Engineer: The site on the co-chaperone DjlA N-terminal domain-containing protein from Thiothrix mixes greasy methionine and isoleucine side chains with charged arginine and lysine. How does a small helical binder cover such a surface without stranding charges away from water?

The target sequence is: MKKSALKQQEQLAKQIQNEALVRLMLLARYQDKKLSLSEQDAYNRSLQKIEWHSVTDVTMFTMREIASVRKALETTEKTEAFIHQQCLSFTSPEAKNQCLIVLKQIAAADKSDPRENQFIHQVEAALGLAHA

The starting 75-residue minibinder is: SKERIKALFDEDERLFAAYYAKKSAAPPEEYKRVFREFLLELKPIAQKMAALGDNDGFMLLKNVNKLLAELAAED

In silico complex, binder last:
């Protein structure tokens, strides 16, 4: 079935959110300095569920974005700026909640690392969902 | 080993930049060949990173092998 012009417009808008989400998912993997099979499985399952609307497939996108994520982790300030920048892509309450659901699923896969909790709180704050 | 991982990461970035340059200059019928060649160049870099215990190296190698398998299935 051919896509309508309106459907293409919706897919492009969603794709901006998808790219921001994948960058945050990659960052979530690195909050735990240890390789976690549970987090890797949760990450892969979440990645497979994303309806990707770009000529650059999602696997290529994630491979390319590793460099940006590694640079973002060089300092706390860079990490916070990276999170804030990606969170700008989620403007509706529904988009913000869906972003958090995905990131919490990845973080919850290994609940032993307090840095995962801090990461989620940073995302909540950047989305404007945190409360005191 | 931190220096070795850094050098492999720099080469990874160079290969991606070269790939996009080649693809942008190639006609669409060449995209598959250019992509396969890129993946074959990237594979040994990812293997070396993984052998040094780098988490990105393991992810890259898994993804490269997945993409190569998908290309082979299209033939």
């Amino acid at each position: 079935m051919k896509k309508s012009a309106l459907k293409q417009q919706e897919q492009l808008a969603k794709q901006i959110q998808n790219e921001a989400l994948v960058r945050l998912m990659l960052l979530a993997r690195y909050q735990d300095k240890k390789l976690s099979l549970s987090e890797q499985d949760a990450y892969n399952r979440s990645l497979q569920k994303i309806e990707w609307h770009s000529v650059t497939d999602v696997t290529m996108f994630t491979m390319r974005e590793i460099a940006s994520v590694r640079k973002a982790l060089e300092t706390t300030e860079k990490t916070e700026a990276f999170i804030h920048q990606q969170c700008l892509s989620f403007t509706s309450p529904e988009a913000k909640n869906q972003c958090l659901i995905v990131l919490k699923q990845i973080a919850a896969a290994d609940k032993s690392d307090p840095r995962e909790n801090q990461f989620i709180h940073q995302v909540e704050a950047a989305l404007g969902l945190a409360h005191a | 080993s931190k220096e070795r991982i850094k050098a492999l990461f720099d080469e990874d970035e160079r290969l991606f930049a070269a790939y996009y340059a080649k693809k942008s200059a190639a006609p669409p019928e060449e995209y598959k060949r250019v992509f396969r060649e890129f993946l074959l160049e990237l594979k040994p870099i990812a293997q070396k990173m993984a052998a040094l215990g780098d988490n990105d190296g393991f992810m890259l190698l898994k993804n490269v092998n997945k993409l190569l398998a998908e290309l082979a299935a299209e033939d």

Analyst: Every structure and outcome here is computed by a predictive model, and none is measured. Each candidate is compared with the reference, the best design so far, which is initially your starting sequence.

Engineer: What does F16I/F38H do, in binder helices 1 and 2?

Analyst: It is predicted to weaken binding. In the reference, binder Phe16 lies against target Met60, Met63 and Arg64, and Phe38 also meets Met60. The candidate cannot be placed reliably. Poorer nonpolar cover for the methionines is plausible, but neither mutation is isolated.

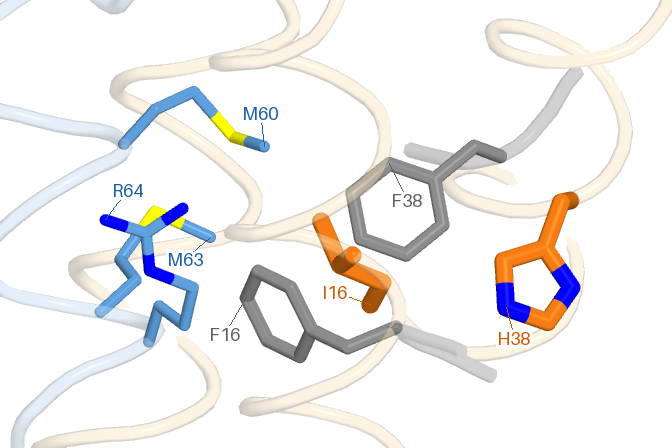
F16I/F38H is laid onto the reference pose near Met60, Met63 and Arg64, with old side chains gray, new ones orange and target residues blue. Here and below, any dashes link polar atoms that lie close in one sampled model; a bond that most other predictions lack is treated as absent in the text.

Engineer: And D56Y, in helix 3?

Analyst: It is inferior by the score. Binder Asp56 hydrogen-bonds to target Tyr30, touches Ile66 and forms a salt bridge with Arg70. The new arrangement is uncertain, but a neutral tyrosine cannot supply that charge pair.

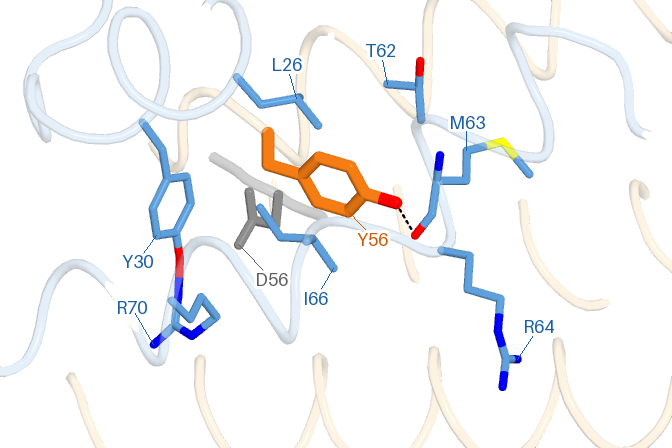
D56Y is shown with target residues including Tyr30, Ile66 and Arg70.

Engineer: How about F16V/F35D?

Analyst: The pair is less likely to bind, by the model, and its position is unresolved. Binder Phe35, in helix 2, joins Phe16 around target Met60. Shrinking one ring and replacing the other with an acid probably spoils that nonpolar enclosure.

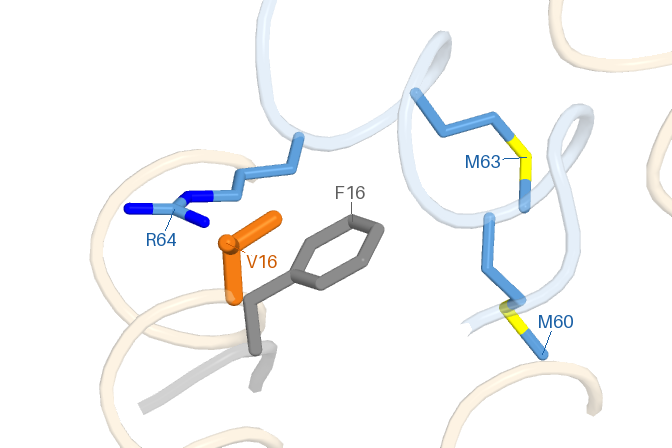
F16V appears beside target Met60, Met63 and Arg64.

Engineer: What about N63Q, in helix 3?

Analyst: It is predicted to destabilize the complex. Binder Asn63 rests on target Thr59 and Met63. Glutamine keeps the amide but adds a carbon, so length may matter, though no dependable structure confirms this.

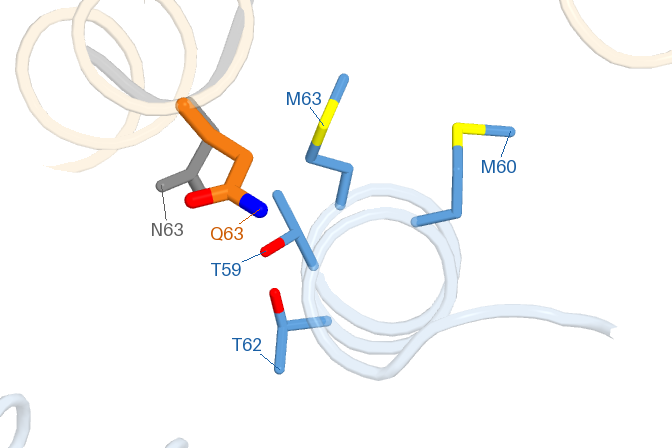
N63Q is overlaid on the reference pose near target Thr59 and Met63.

Engineer: And N55D, at the start of that helix?

Analyst: It gives a poorer predicted binder. Binder Asn55 touches target Leu35, a loop residue. Aspartate has a similar shape, so charge beside a nonpolar group may be the cost, but its placement is unclear.

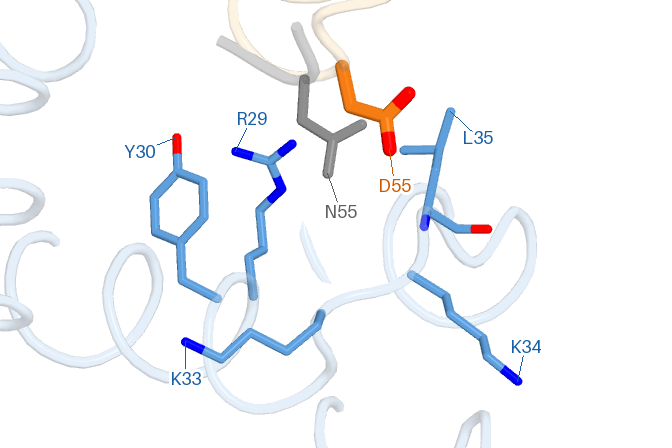
N55D is set on the reference pose near target Tyr30, Lys34 and Leu35.

Engineer: How does I5Q fare, in helix 1?

Analyst: By the score it is inferior, with no settled binding mode. Binder Ile5 only grazes target Arg70, so the contacts do not explain this.

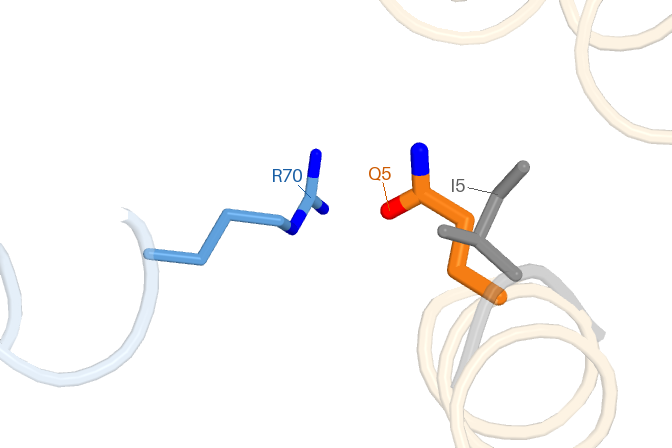
I5Q is superimposed on the reference pose beside target Arg70.

Engineer: What happens with M59E, in helix 3?

Analyst: Binding is predicted to weaken. Binder Met59 leans on target Arg29 and Ile66. Glutamate could in principle pair with arginine, but no trustworthy complex emerges, and its charge probably suits the isoleucine poorly.

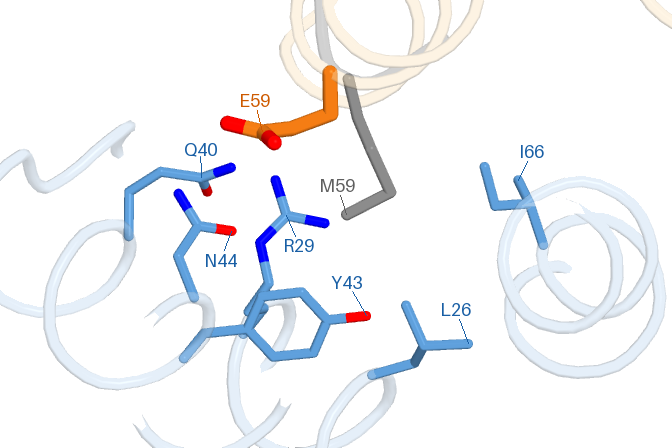
M59E is laid onto the reference pose near target Leu26, Arg29 and Ile66.

Engineer: And L42K, in helix 2?

Analyst: The model makes it less likely to bind and leaves its orientation in doubt. Binder Leu42 hardly reaches target Met63. Lysine might disturb the binder's own packing, but the interface offers little explanation.

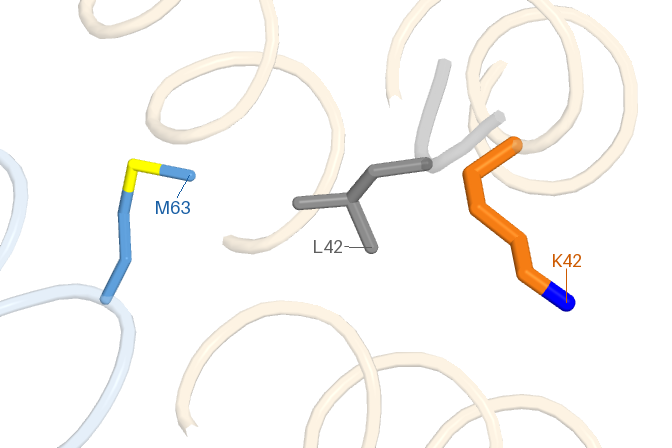
L42K is overlaid on the reference pose beside target Met63.

Engineer: What does I5V/D56A give?

Analyst: A poorer predicted binder, without a reliable fit. Alanine lacks the carboxylate that binder Asp56 offers target Tyr30 and Arg70. That is a likely cost, although trimming binder Ile5 may contribute.

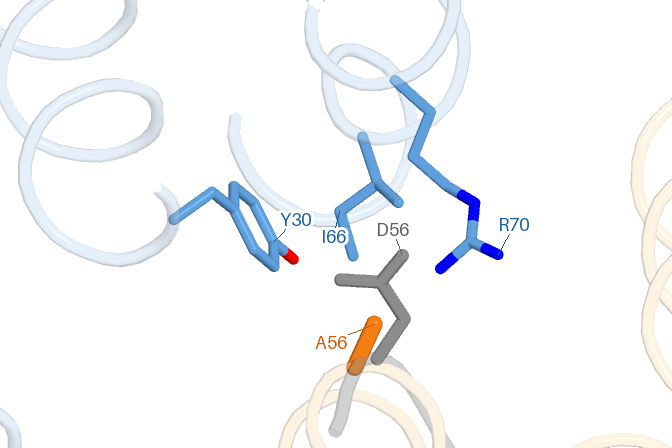
D56A is set on the reference pose with target Tyr30, Ile66 and Arg70.

Engineer: And F16D/F35E?

Analyst: This is predicted to destabilize the complex, and the new contacts are unknown. Acids replace two rings beside target Met60. Every candidate that alters binder Phe16 has lost aromatic bulk, but each carries a second mutation, so the share due to Phe16 is uncertain.

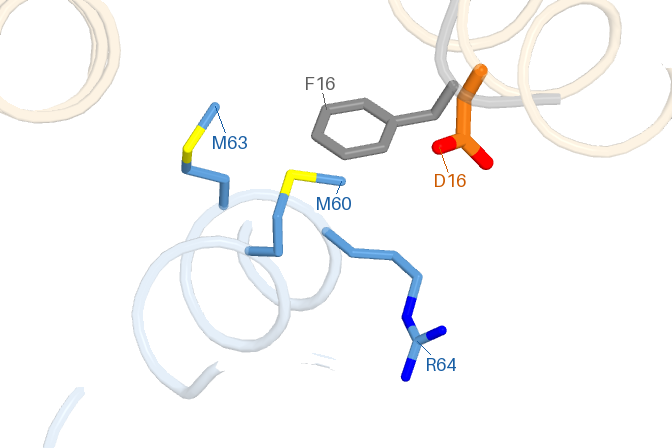
F16D is superimposed on the reference pose near target Met60, Met63 and Arg64.

Engineer: What about E13Y, in helix 1?

Analyst: It is inferior by the score. Binder Glu13 touches target Ala67 and forms a salt bridge with Lys71. Tyrosine cannot be located with confidence, but losing the charge pair is a reasonable explanation.

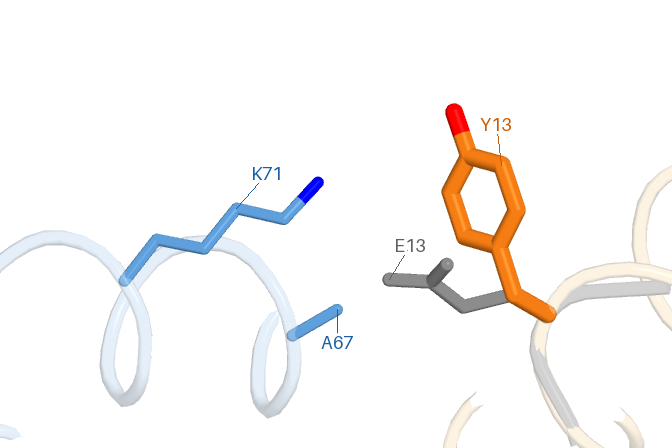
E13Y is laid onto the reference pose beside target Ala67 and Lys71.

Engineer: And V64Y, in helix 3?

Analyst: It is less likely to bind, by the model. Binder Val64 just brushes target Met63. A large ring may not fit there, though the candidate's geometry is too uncertain to tell. The starting design remains the reference.

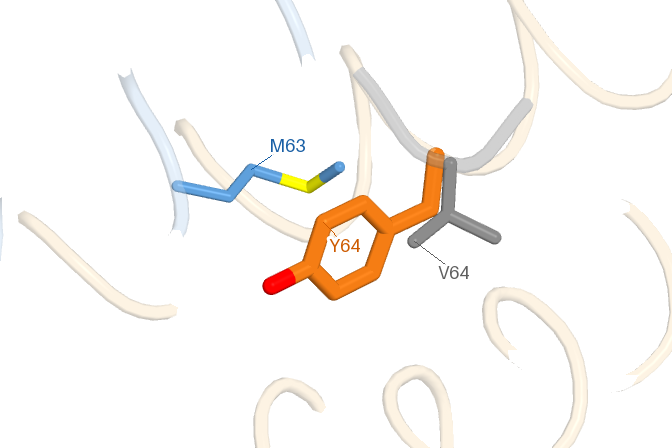
V64Y is shown near target Met63.

Engineer: What does E74S do, near the binder's C-terminus?

Analyst: It is far superior by the score and becomes the reference. Neither glutamate nor serine at this end of helix 3 keeps a lasting contact with the target, so the contacts leave this large gain unexplained.

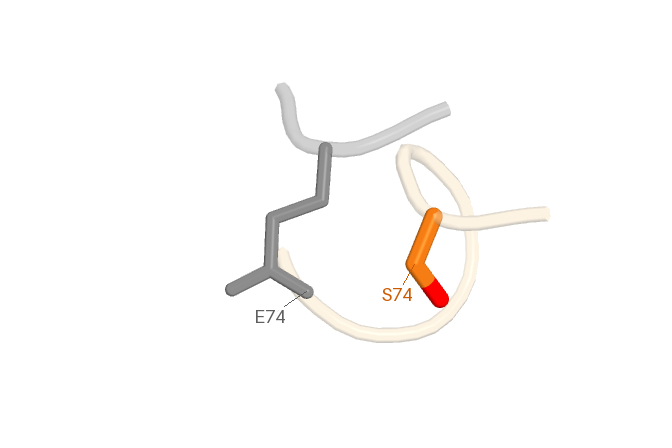
E74S is shown with no target residue close enough to draw.

Engineer: With Ser74 kept, how does M59Y/V64A fare?

Analyst: It is predicted to strengthen binding, and both mutations carry forward. In this reference binder Met59 rests on target Ile66, whereas Tyr59 covers Thr62 as well. Binder Ala64, like valine, only skims target Met63. The ring's broader face may help, but its effect cannot be separated from that of the alanine.

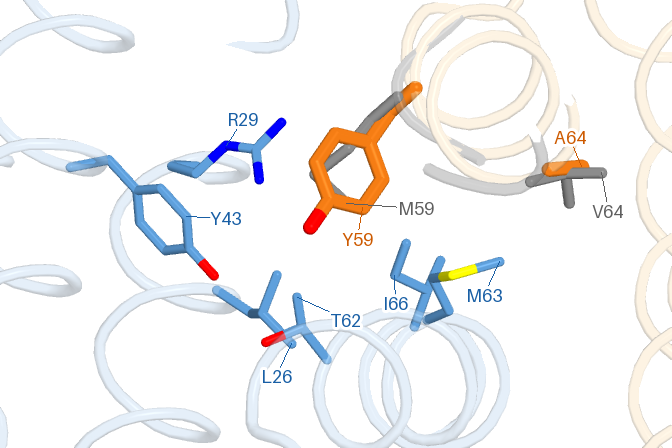
M59Y/V64A appears with target residues including Thr62, Met63 and Ile66.

Engineer: And L67Y, further along helix 3?

Analyst: It is a better predicted binder and becomes the reference. Binder Leu67 lies against target Met60 and Met63, while Tyr67 meets Thr59 and Met60 and hydrogen-bonds to Asp57 in a target loop. Tyrosine probably suits this border by combining a packing surface with a polar tip. Elsewhere, binder Asp10 gains a salt bridge with target Lys71, and binder Phe38 leaves target Met60.

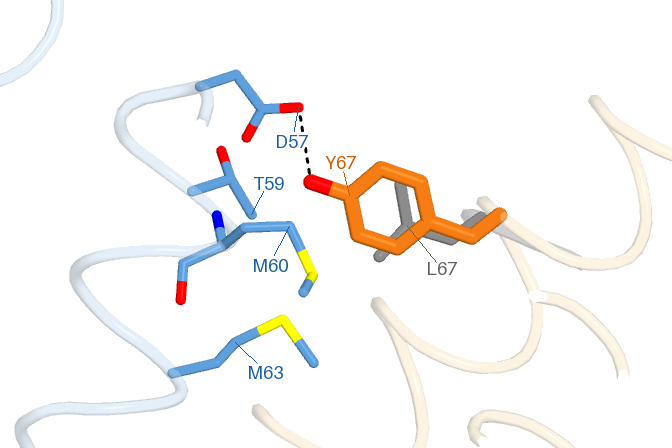
L67Y is shown among target Asp57, Thr59, Met60 and Met63.

Engineer: What happens with D56Q?

Analyst: Binding is predicted to weaken greatly. Binder Gln56 still touches target Tyr30 and Ile66, but the hydrogen bond to Tyr30 and the salt bridge with Arg70 disappear. Binder Phe9 also loses target Ala67, and binder Asp10 loses target Lys71. Together with the tyrosine and alanine candidates, this suggests that the position needs its carboxylate.

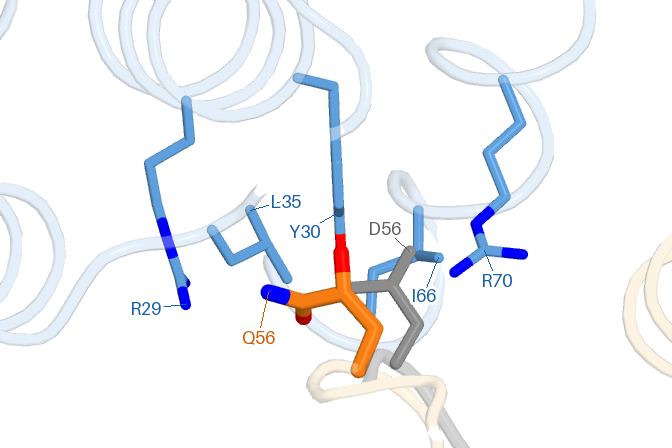
D56Q appears near target Tyr30, Ile66 and Arg70.

Engineer: And F9A, in helix 1?

Analyst: It is far inferior by the score. Binder Phe9 spans target Ile66, Ala67 and Arg70, while alanine scarcely reaches the latter two. The salt bridges from binder Lys6 and Asp10 to target Glu74 and Lys71 also go. Target Met60 gains binder Phe16 and Phe38 but loses Tyr67, which suggests that the binder shifts without this ring to anchor it.

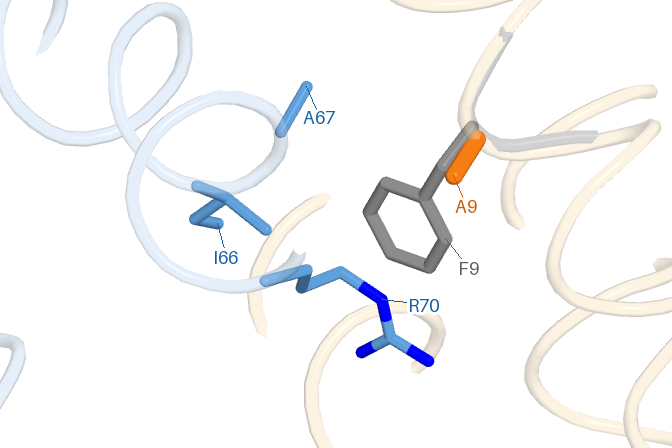
F9A is shown beside target Ile66, Ala67 and Arg70.

Engineer: How about L60A, in helix 3?

Analyst: It is predicted to destabilize the complex severely. Binder Leu60 sits against target Met63 and Ile66, and with alanine there is no convincing bound arrangement. The short side chain probably leaves a hollow in the nonpolar center.

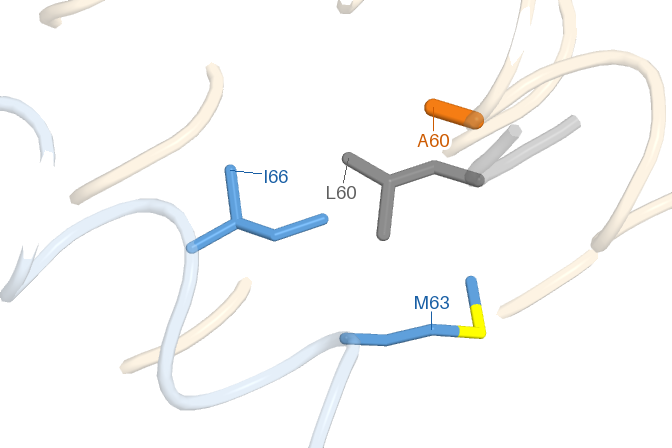
L60A appears with target Met63 and Ile66.

Engineer: Which design is best overall?

Analyst: The one carrying M59Y/V64A/L67Y/E74S. It is a far better predicted binder than the start, and its interface is modelled with confidence.

Its sequence is: SKERIKALFDEDERLFAAYYAKKSAAPPEEYKRVFREFLLELKPIAQKMAALGDNDGFYLLKNANKYLAELAASD

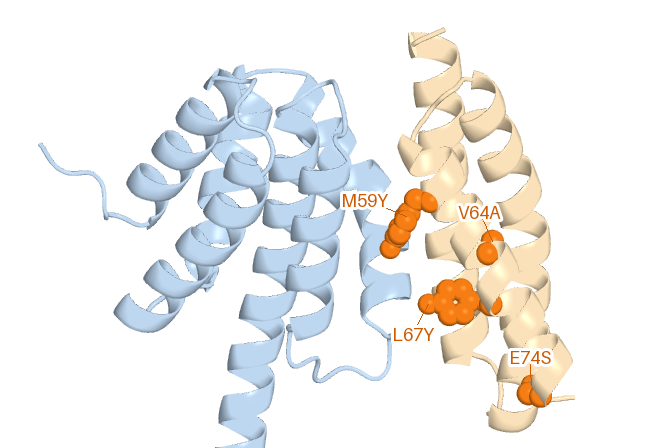
The whole final complex shows the target in pale blue and the binder in pale orange, with side chains that differ from the start as orange spheres.

Engineer: So what does this target want from a binder?

Analyst: The predictions favor substantial nonpolar side chains over target Met63, Ile66 and Ala67, with an acid reaching target Tyr30 and Arg70. Binder Phe9, Leu60 and Asp56 fill these roles, and single mutations at each carry a large predicted cost.

Around that center, they favor binder Glu13 opposite target Lys71, asparagine at binder positions 55 and 63, and binder Tyr67 reaching target Asp57. Aromatic rings at binder positions 16, 35 and 59 also look useful, though that evidence comes from paired mutations. Binder Ser74 is strongly favored for reasons the interface does not reveal.

The changes to avoid are shrinking the central anchors, neutralizing the acids at binder positions 13 and 56, placing new charges against the target's nonpolar side chains, and putting a bulky ring at binder position 64.